The binder covers a stretch of beta sheet on dynein light chain, along with neighboring loops and one side of a helix. This surface offers exposed backbone, a hydrophobic patch and several lysines. All structures and binding effects here are computed, and none of these binders has been made or tested.

Target sequence: FTMSDRKAVIKNADMSEDMQQDAVDCATQAMEKYNIEKDIAAYIKKEFDKKYNPTWHCIVGRNFGSYVTHETKHFIYFYLGQVAILLFKSG

The starting design, a 90-residue minibinder and the first parent sequence: MIYIGDFKVDDVEIKEEGTIVFYLKHEEFPDFDFYLFYNKKRDVAVFVVLDPEYLFMTYLKASNYRSVKETAEEGLKRFKKWLEEVRRQQ

A model of the two together, with the target as the first chain:
Amino acid sequence: FTMSDRKAVIKNADMSEDMQQDAVDCATQAMEKYNIEKDIAAYIKKEFDKKYNPTWHCIVGRNFGSYVTHETKHFIYFYLGQVAILLFKSG
Amino acid sequence: MIYIGDFKVDDVEIKEEGTIVFYLKHEEFPDFDFYLFYNKKRDVAVFVVLDPEYLFMTYLKASNYRSVKETAEEGLKRFKKWLEEVRRQQ
């Protein structure tokens, strides 16, 4: 457990600032509730499907790599502490 | 051991909304994690590649390909081309 659970660093995003804040808040809630990366990702995806309509996907891991390329779609790549979170809409 | 083309399938997850998520590994790229988010009904697939240094994403129209295998192979083809370009620029 570290203070990095409180610090969000957005590496790249293609979504409104309100949606970016929602992603950070949602990830914070997920990490308070779950310890397993897959469960954290499932929580975030479900909340975004509810609020912003299907279909969202989420990957949670410990990578801190640089973002290099993507197609223009709704997505956000950010760190919450040392946990990397990719959240994107498939269509 | 299950394979899709040259990809080893580590796991398959079916989401309640109908997307099938393939968790993939490739011997040529052992440090990379590969994901295919596949939804035939919505006519979309998203191919994602992650490692500590890189993030690659590409969107595919599922109806353009005959199978999950062909969809993943196109994703890999695009990733390889992109990776060569990134490395040449370094």

The first mutant, Glu17Asp + Tyr35Phe + Pro52Ala + Tyr59Phe, has reduced predicted binding. Without its hydroxyl, binder residue 59 loses a hydrogen bond to the backbone of target Lys89, as well as contact with Lys73, while Ala52 gives up a backbone bond to target Gly65. Asp17 and Phe35 keep their main contacts. The hydroxyl is a plausible cause, though it is not isolated.

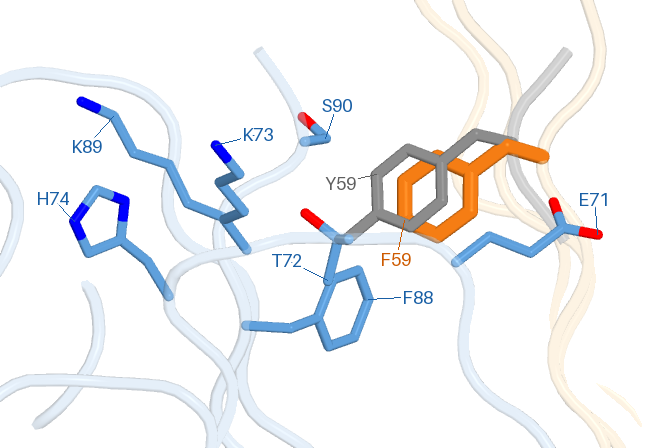
Tyr59Phe near target Glu71, Lys73 and Lys89, with the old side chain gray, the new one orange and target residues blue. Dashes in these pictures mark polar contacts in a single prediction; the text follows the consensus of the predictions, so the two can differ.

Glu53Lys is predicted to be tolerated, and the parent sequence stays. This binder loop residue trades a backbone hydrogen bond with target Ser66 for one with Tyr67, which it also leans against. Bonding through the main chain may explain why reversing the charge matters so little.

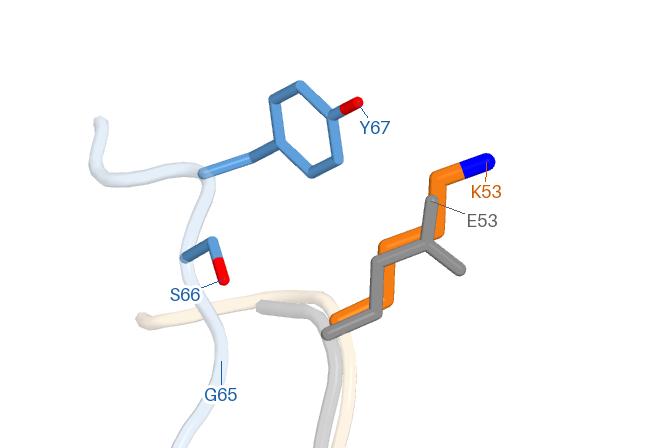
Glu53Lys beside target Gly65, Ser66 and Tyr67.

With Lys15Glu, computed binding goes up. The old lysine, on the binder's second strand, lay against target Lys45, positive beside positive. Glutamate keeps that contact, makes it a salt bridge and adds a hydrogen bond to target His57. Binder Glu13 also picks up target Lys38. Better charge matching is the likely reason, and this mutant becomes the parent sequence.

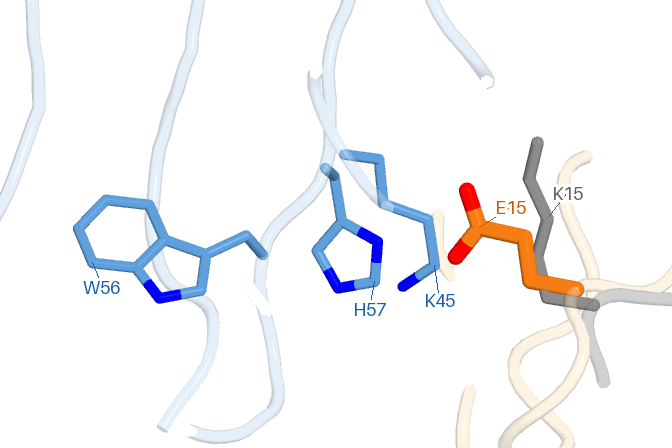
Lys15Glu with target Lys45, Trp56 and His57.

Glu15Asp + Asp33Phe + Leu55Phe + Tyr59Trp is predicted to be severely damaging. The shorter Asp15 still pairs with target Lys45 but no longer reaches His57. Trp59 loses tyrosine's hydrogen bonds to target Glu71 and Lys89, Phe55 loses a backbone bond to target Val68, and Phe33 finds no lasting partner. Any of these could contribute.

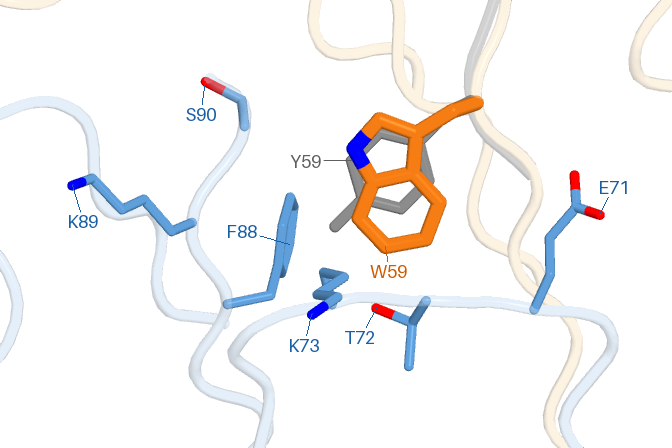
Tyr59Trp among target Glu71, Lys73, Phe88 and Lys89.

Predicted affinity is far lower for Glu15Gln + Phe37Gln + Leu50Phe + Met57Asn. The complex cannot be modelled reliably, so the new contacts are unknown. The swaps remove the charge facing target Lys45, enlarge a leucine beside target Ile59, and make both Phe37 and Met57 polar where they met target Phe88, probably a poor match for that hydrophobic surface.

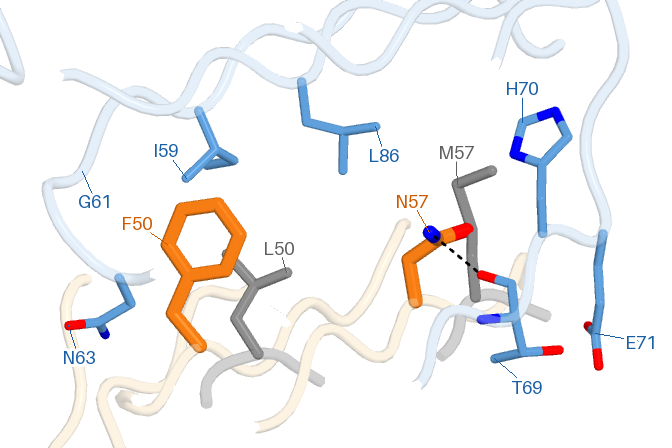
Met57Asn and Leu50Phe near target Ile59, Asn63, Glu71 and Leu86.

Computed binding goes down with Arg42Lys + Val46Ala + Leu50Val + Glu53Ser. In a binder loop, lysine bonds to target Thr55 but drops arginine's hydrogen bonds to Ser90 and Gly91. On the fifth strand, Ala46 loses target Ser90, and Val50 shifts from target Ile59 to Phe64. Ser53 adds a backbone bond to target Tyr67, which apparently does not make up for the trimmed side chains.

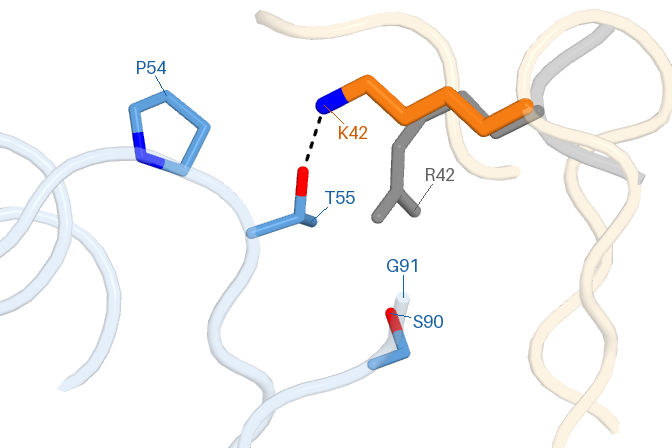
Arg42Lys beside target Thr55, Ser90 and Gly91.

Pro52Arg leaves predicted binding essentially unchanged, and is not kept. Proline's backbone bond to target Gly65 goes, and arginine only grazes the loop from Asn63 to Ser66. That bond seems dispensable.

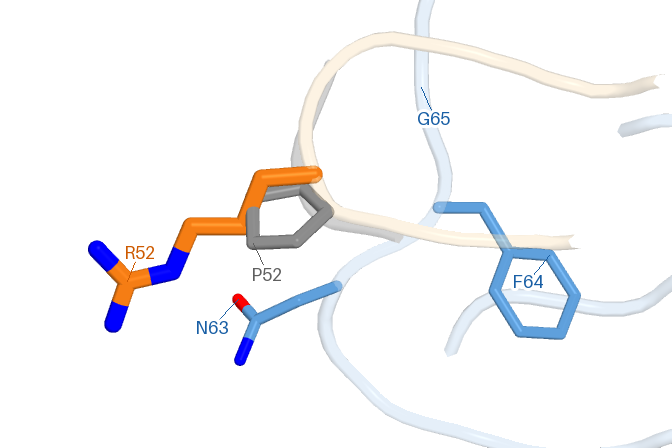
Pro52Arg next to target Asn63, Phe64 and Gly65.

Asp51Phe is predicted to be tolerated, without displacing the parent sequence. The aspartate, on the binder's fifth strand, hardly met the target. Phenylalanine gains a backbone bond to target Gly65 but no packing for its ring, while binder Leu50 slips off target Ile59, so gains and losses may cancel.

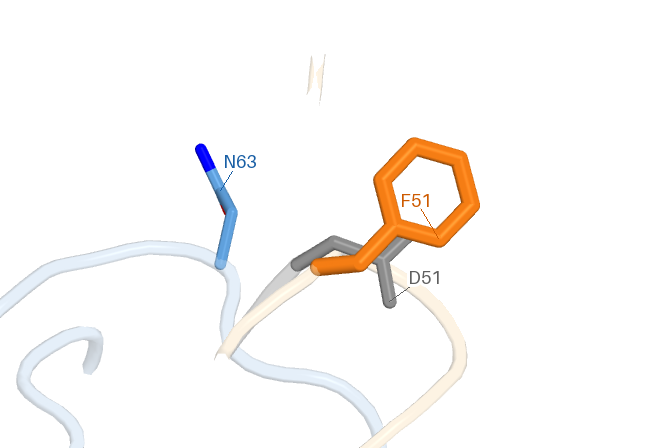
Asp51Phe near target Asn63.

For Phe37Leu, predicted affinity is much lower. From the binder's fourth strand, the ring spanned target His57, Ile59 and Phe88. Leucine misses Ile59, and the neighbors loosen too: binder Leu50 leaves Ile59, and Val44 and Val46 leave target Ser90. Hydrophobicity alone appears insufficient here, and the broad, flat ring probably seats the surrounding sheet.

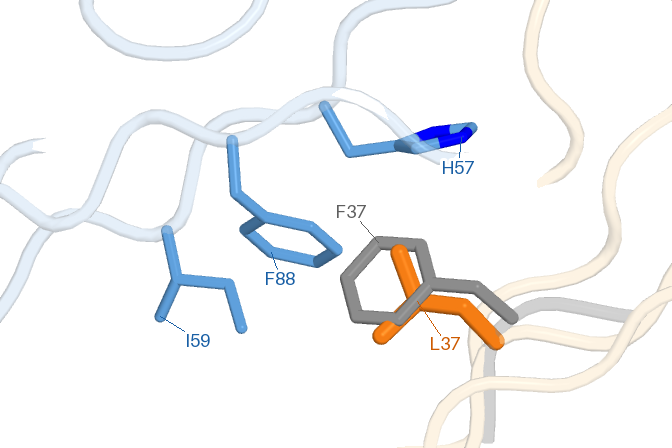
Phe37Leu against target His57, Ile59 and Phe88.

Glu15Arg + Glu17Ser + Leu50Lys + Glu53Asp sharply reduces predicted binding. No trustworthy arrangement of the two chains emerges, so the explanation rests on the old contacts. Both swapped glutamates that paired with target Lys45 lose their negative charge, one turning positive, and a lysine replaces the leucine that covered target Ile59.

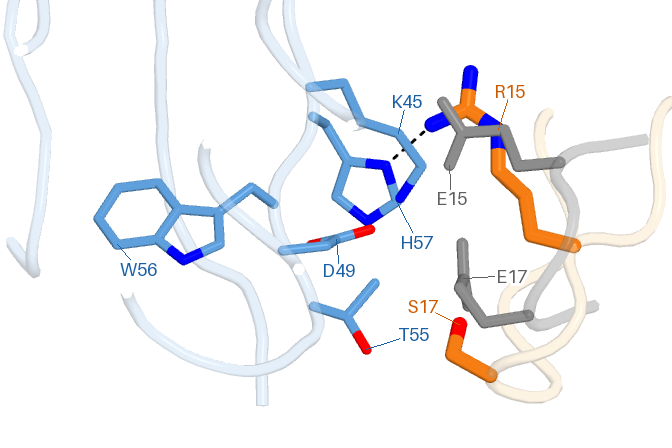
Glu15Arg and Glu17Ser near target Lys45, Thr55 and His57.

Val44Trp is predicted to be highly damaging. Tryptophan, on the binder's fifth strand, keeps valine's contact with target Ser90 and adds His57, but binder Val46 loses Ser90 and Tyr59 loses target Lys73. With backbone bonds gained elsewhere, the contacts hardly explain so large a drop. The bulky ring may crowd a site suited to a small residue.

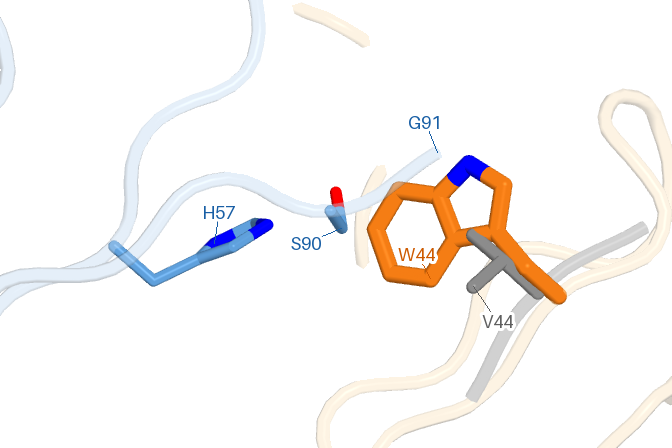
Val44Trp with target His57, Ser90 and Gly91.

Computed binding holds about level with Pro52Glu, so the parent sequence stands. Like arginine, glutamate gives up the bond to target Gly65 and merely skims that loop, suggesting that this position is indifferent to charge.

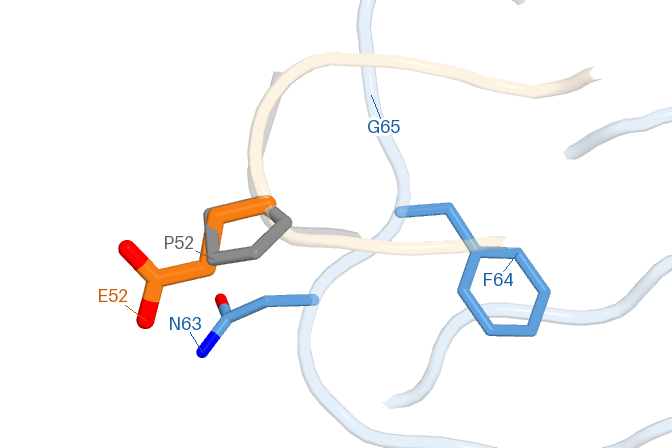
Pro52Glu beside target Asn63, Phe64 and Gly65.

Glu13Asp + Glu16Asp + Asp51Ala + Glu53Lys is predicted to be advantageous, and all four swaps enter the parent sequence. Lys53 now makes backbone bonds with both target Ser66 and Tyr67, Asp13 retains the salt bridge to target Lys38, and Ala51 stays peripheral. Asp16, however, loses a salt bridge to target Lys46 and sits near the like-charged Asp49. Since Glu53Lys alone was neutral earlier, the source of the gain is unclear.

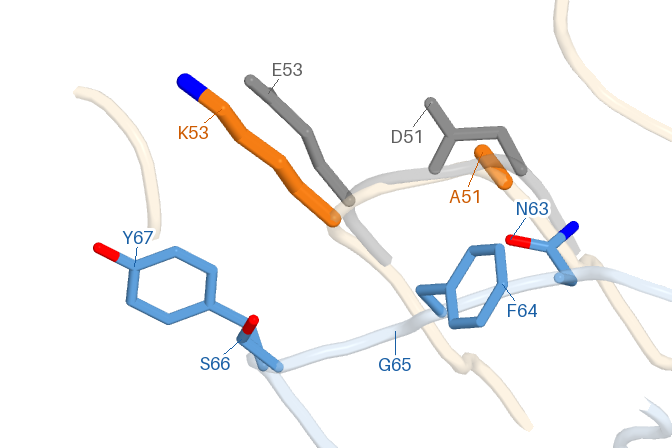
Glu53Lys and Asp51Ala along the target segment from Asn63 to Tyr67.

With Glu17Ser + Ala51Leu + Pro52His + Met57Leu, computed binding goes down steeply. Ser17 loses the salt bridge to target Lys45, although binder Asp16 takes one up. On the sixth strand, branched Leu57 keeps target Phe88 but misses Leu86, which methionine reached. Leu51 stays marginal, His52 adds contact with target Phe64, and binder Arg42 and Leu50 let go of target Thr55 and Ile59, respectively. The cost may well be shared.

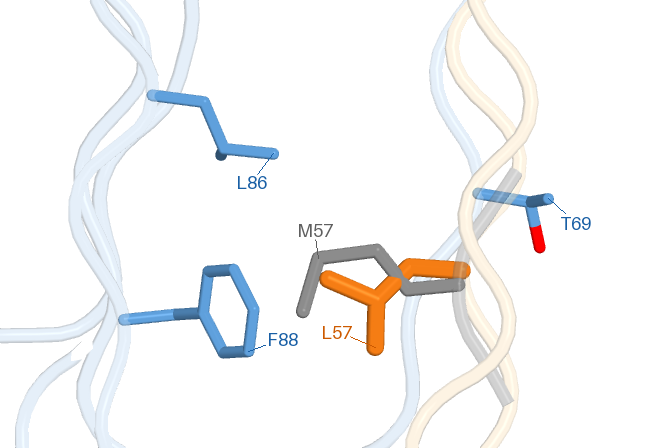
Met57Leu near target Thr69, Leu86 and Phe88.

Predicted binding is about the same after Lys8Arg, which is not carried forward. Neither side chain at this site on the binder's second strand makes lasting contact with the target, and the charge is conserved.

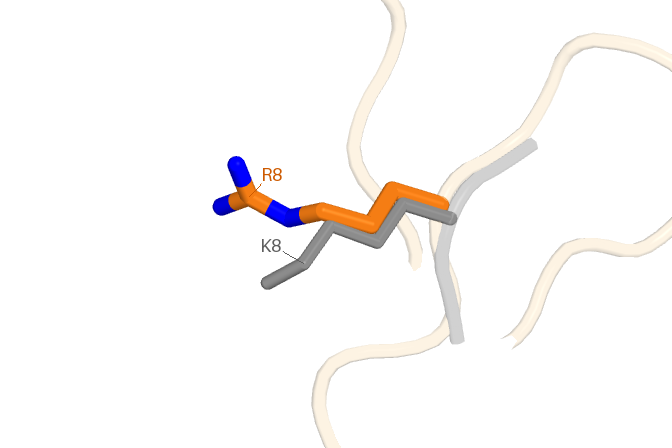
Lys8Arg, with no target residue close enough to be drawn.

Asp11Leu + Asp16Glu + Val46Leu + Ala51Asn gives far lower predicted affinity. Leu11 cannot keep the salt bridge to target Lys38, and Glu16 only brushes target Lys46. The larger Leu46 reaches target Thr72, while binder Val44, Val48 and Tyr59 lose target Ser90, Phe88 and Glu71, respectively. Asn51 gains a backbone bond to target Gly65. Lost charge pairing and crowding are both plausible causes.

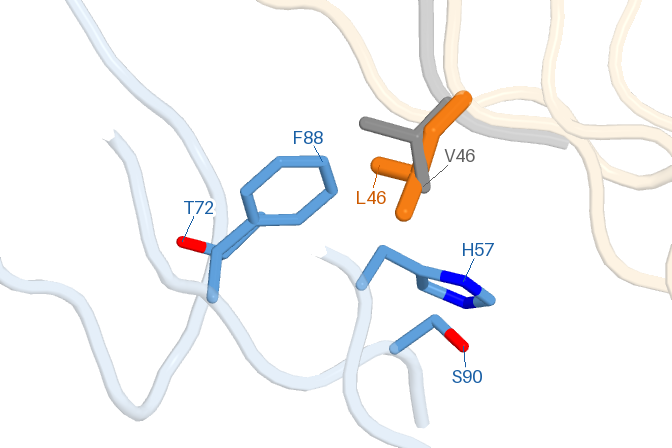
Val46Leu among target His57, Thr72, Phe88 and Ser90.

The best design of the run is therefore Glu13Asp + Lys15Glu + Glu16Asp + Asp51Ala + Glu53Lys, with a confidently modelled interface and improved predicted binding over the start.

Its sequence: MIYIGDFKVDDVDIEDEGTIVFYLKHEEFPDFDFYLFYNKKRDVAVFVVLAPKYLFMTYLKASNYRSVKETAEEGLKRFKKWLEEVRRQQ

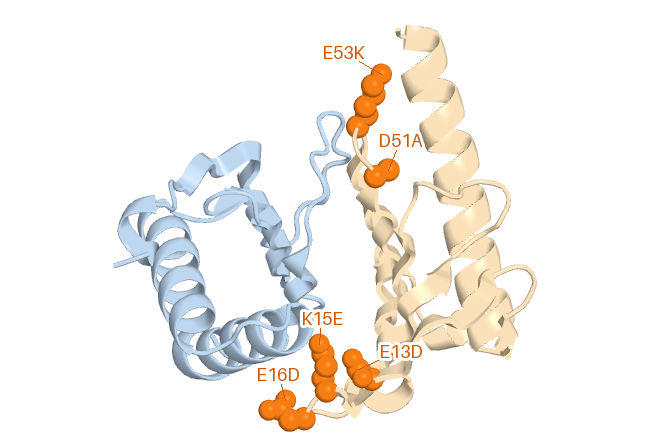
The whole final complex, with the target pale blue, the binder pale orange and side chains that differ from the start as orange spheres.

The predictions favor a binder that fits closely over target His57, Ile59 and Phe88, with an aromatic ring at binder position 37 and a compact residue such as valine at 44. Single swaps support both preferences. Val46, Leu50 and Met57 extend this hydrophobic face, though they were changed only in combination. Facing target Lys38 and Lys45, the predictions favor acidic side chains, most clearly Glu15, which also reaches His57, accompanied in the model by Asp11, Asp13 and Glu17.

Binder residues 52 to 55 pair with the target's backbone between Gly65 and Thr69, and positions 51 to 53 accept varied side chains, as does the remote position 8. Binder Arg42 and Tyr59 hydrogen-bond around target Lys89 and Ser90 and look worth keeping, on less direct evidence. What the predictions disfavor is a positive charge against target Lys45, shrinking the ring at binder position 37, extra bulk at 44 and, more tentatively, polar residues on the hydrophobic patch.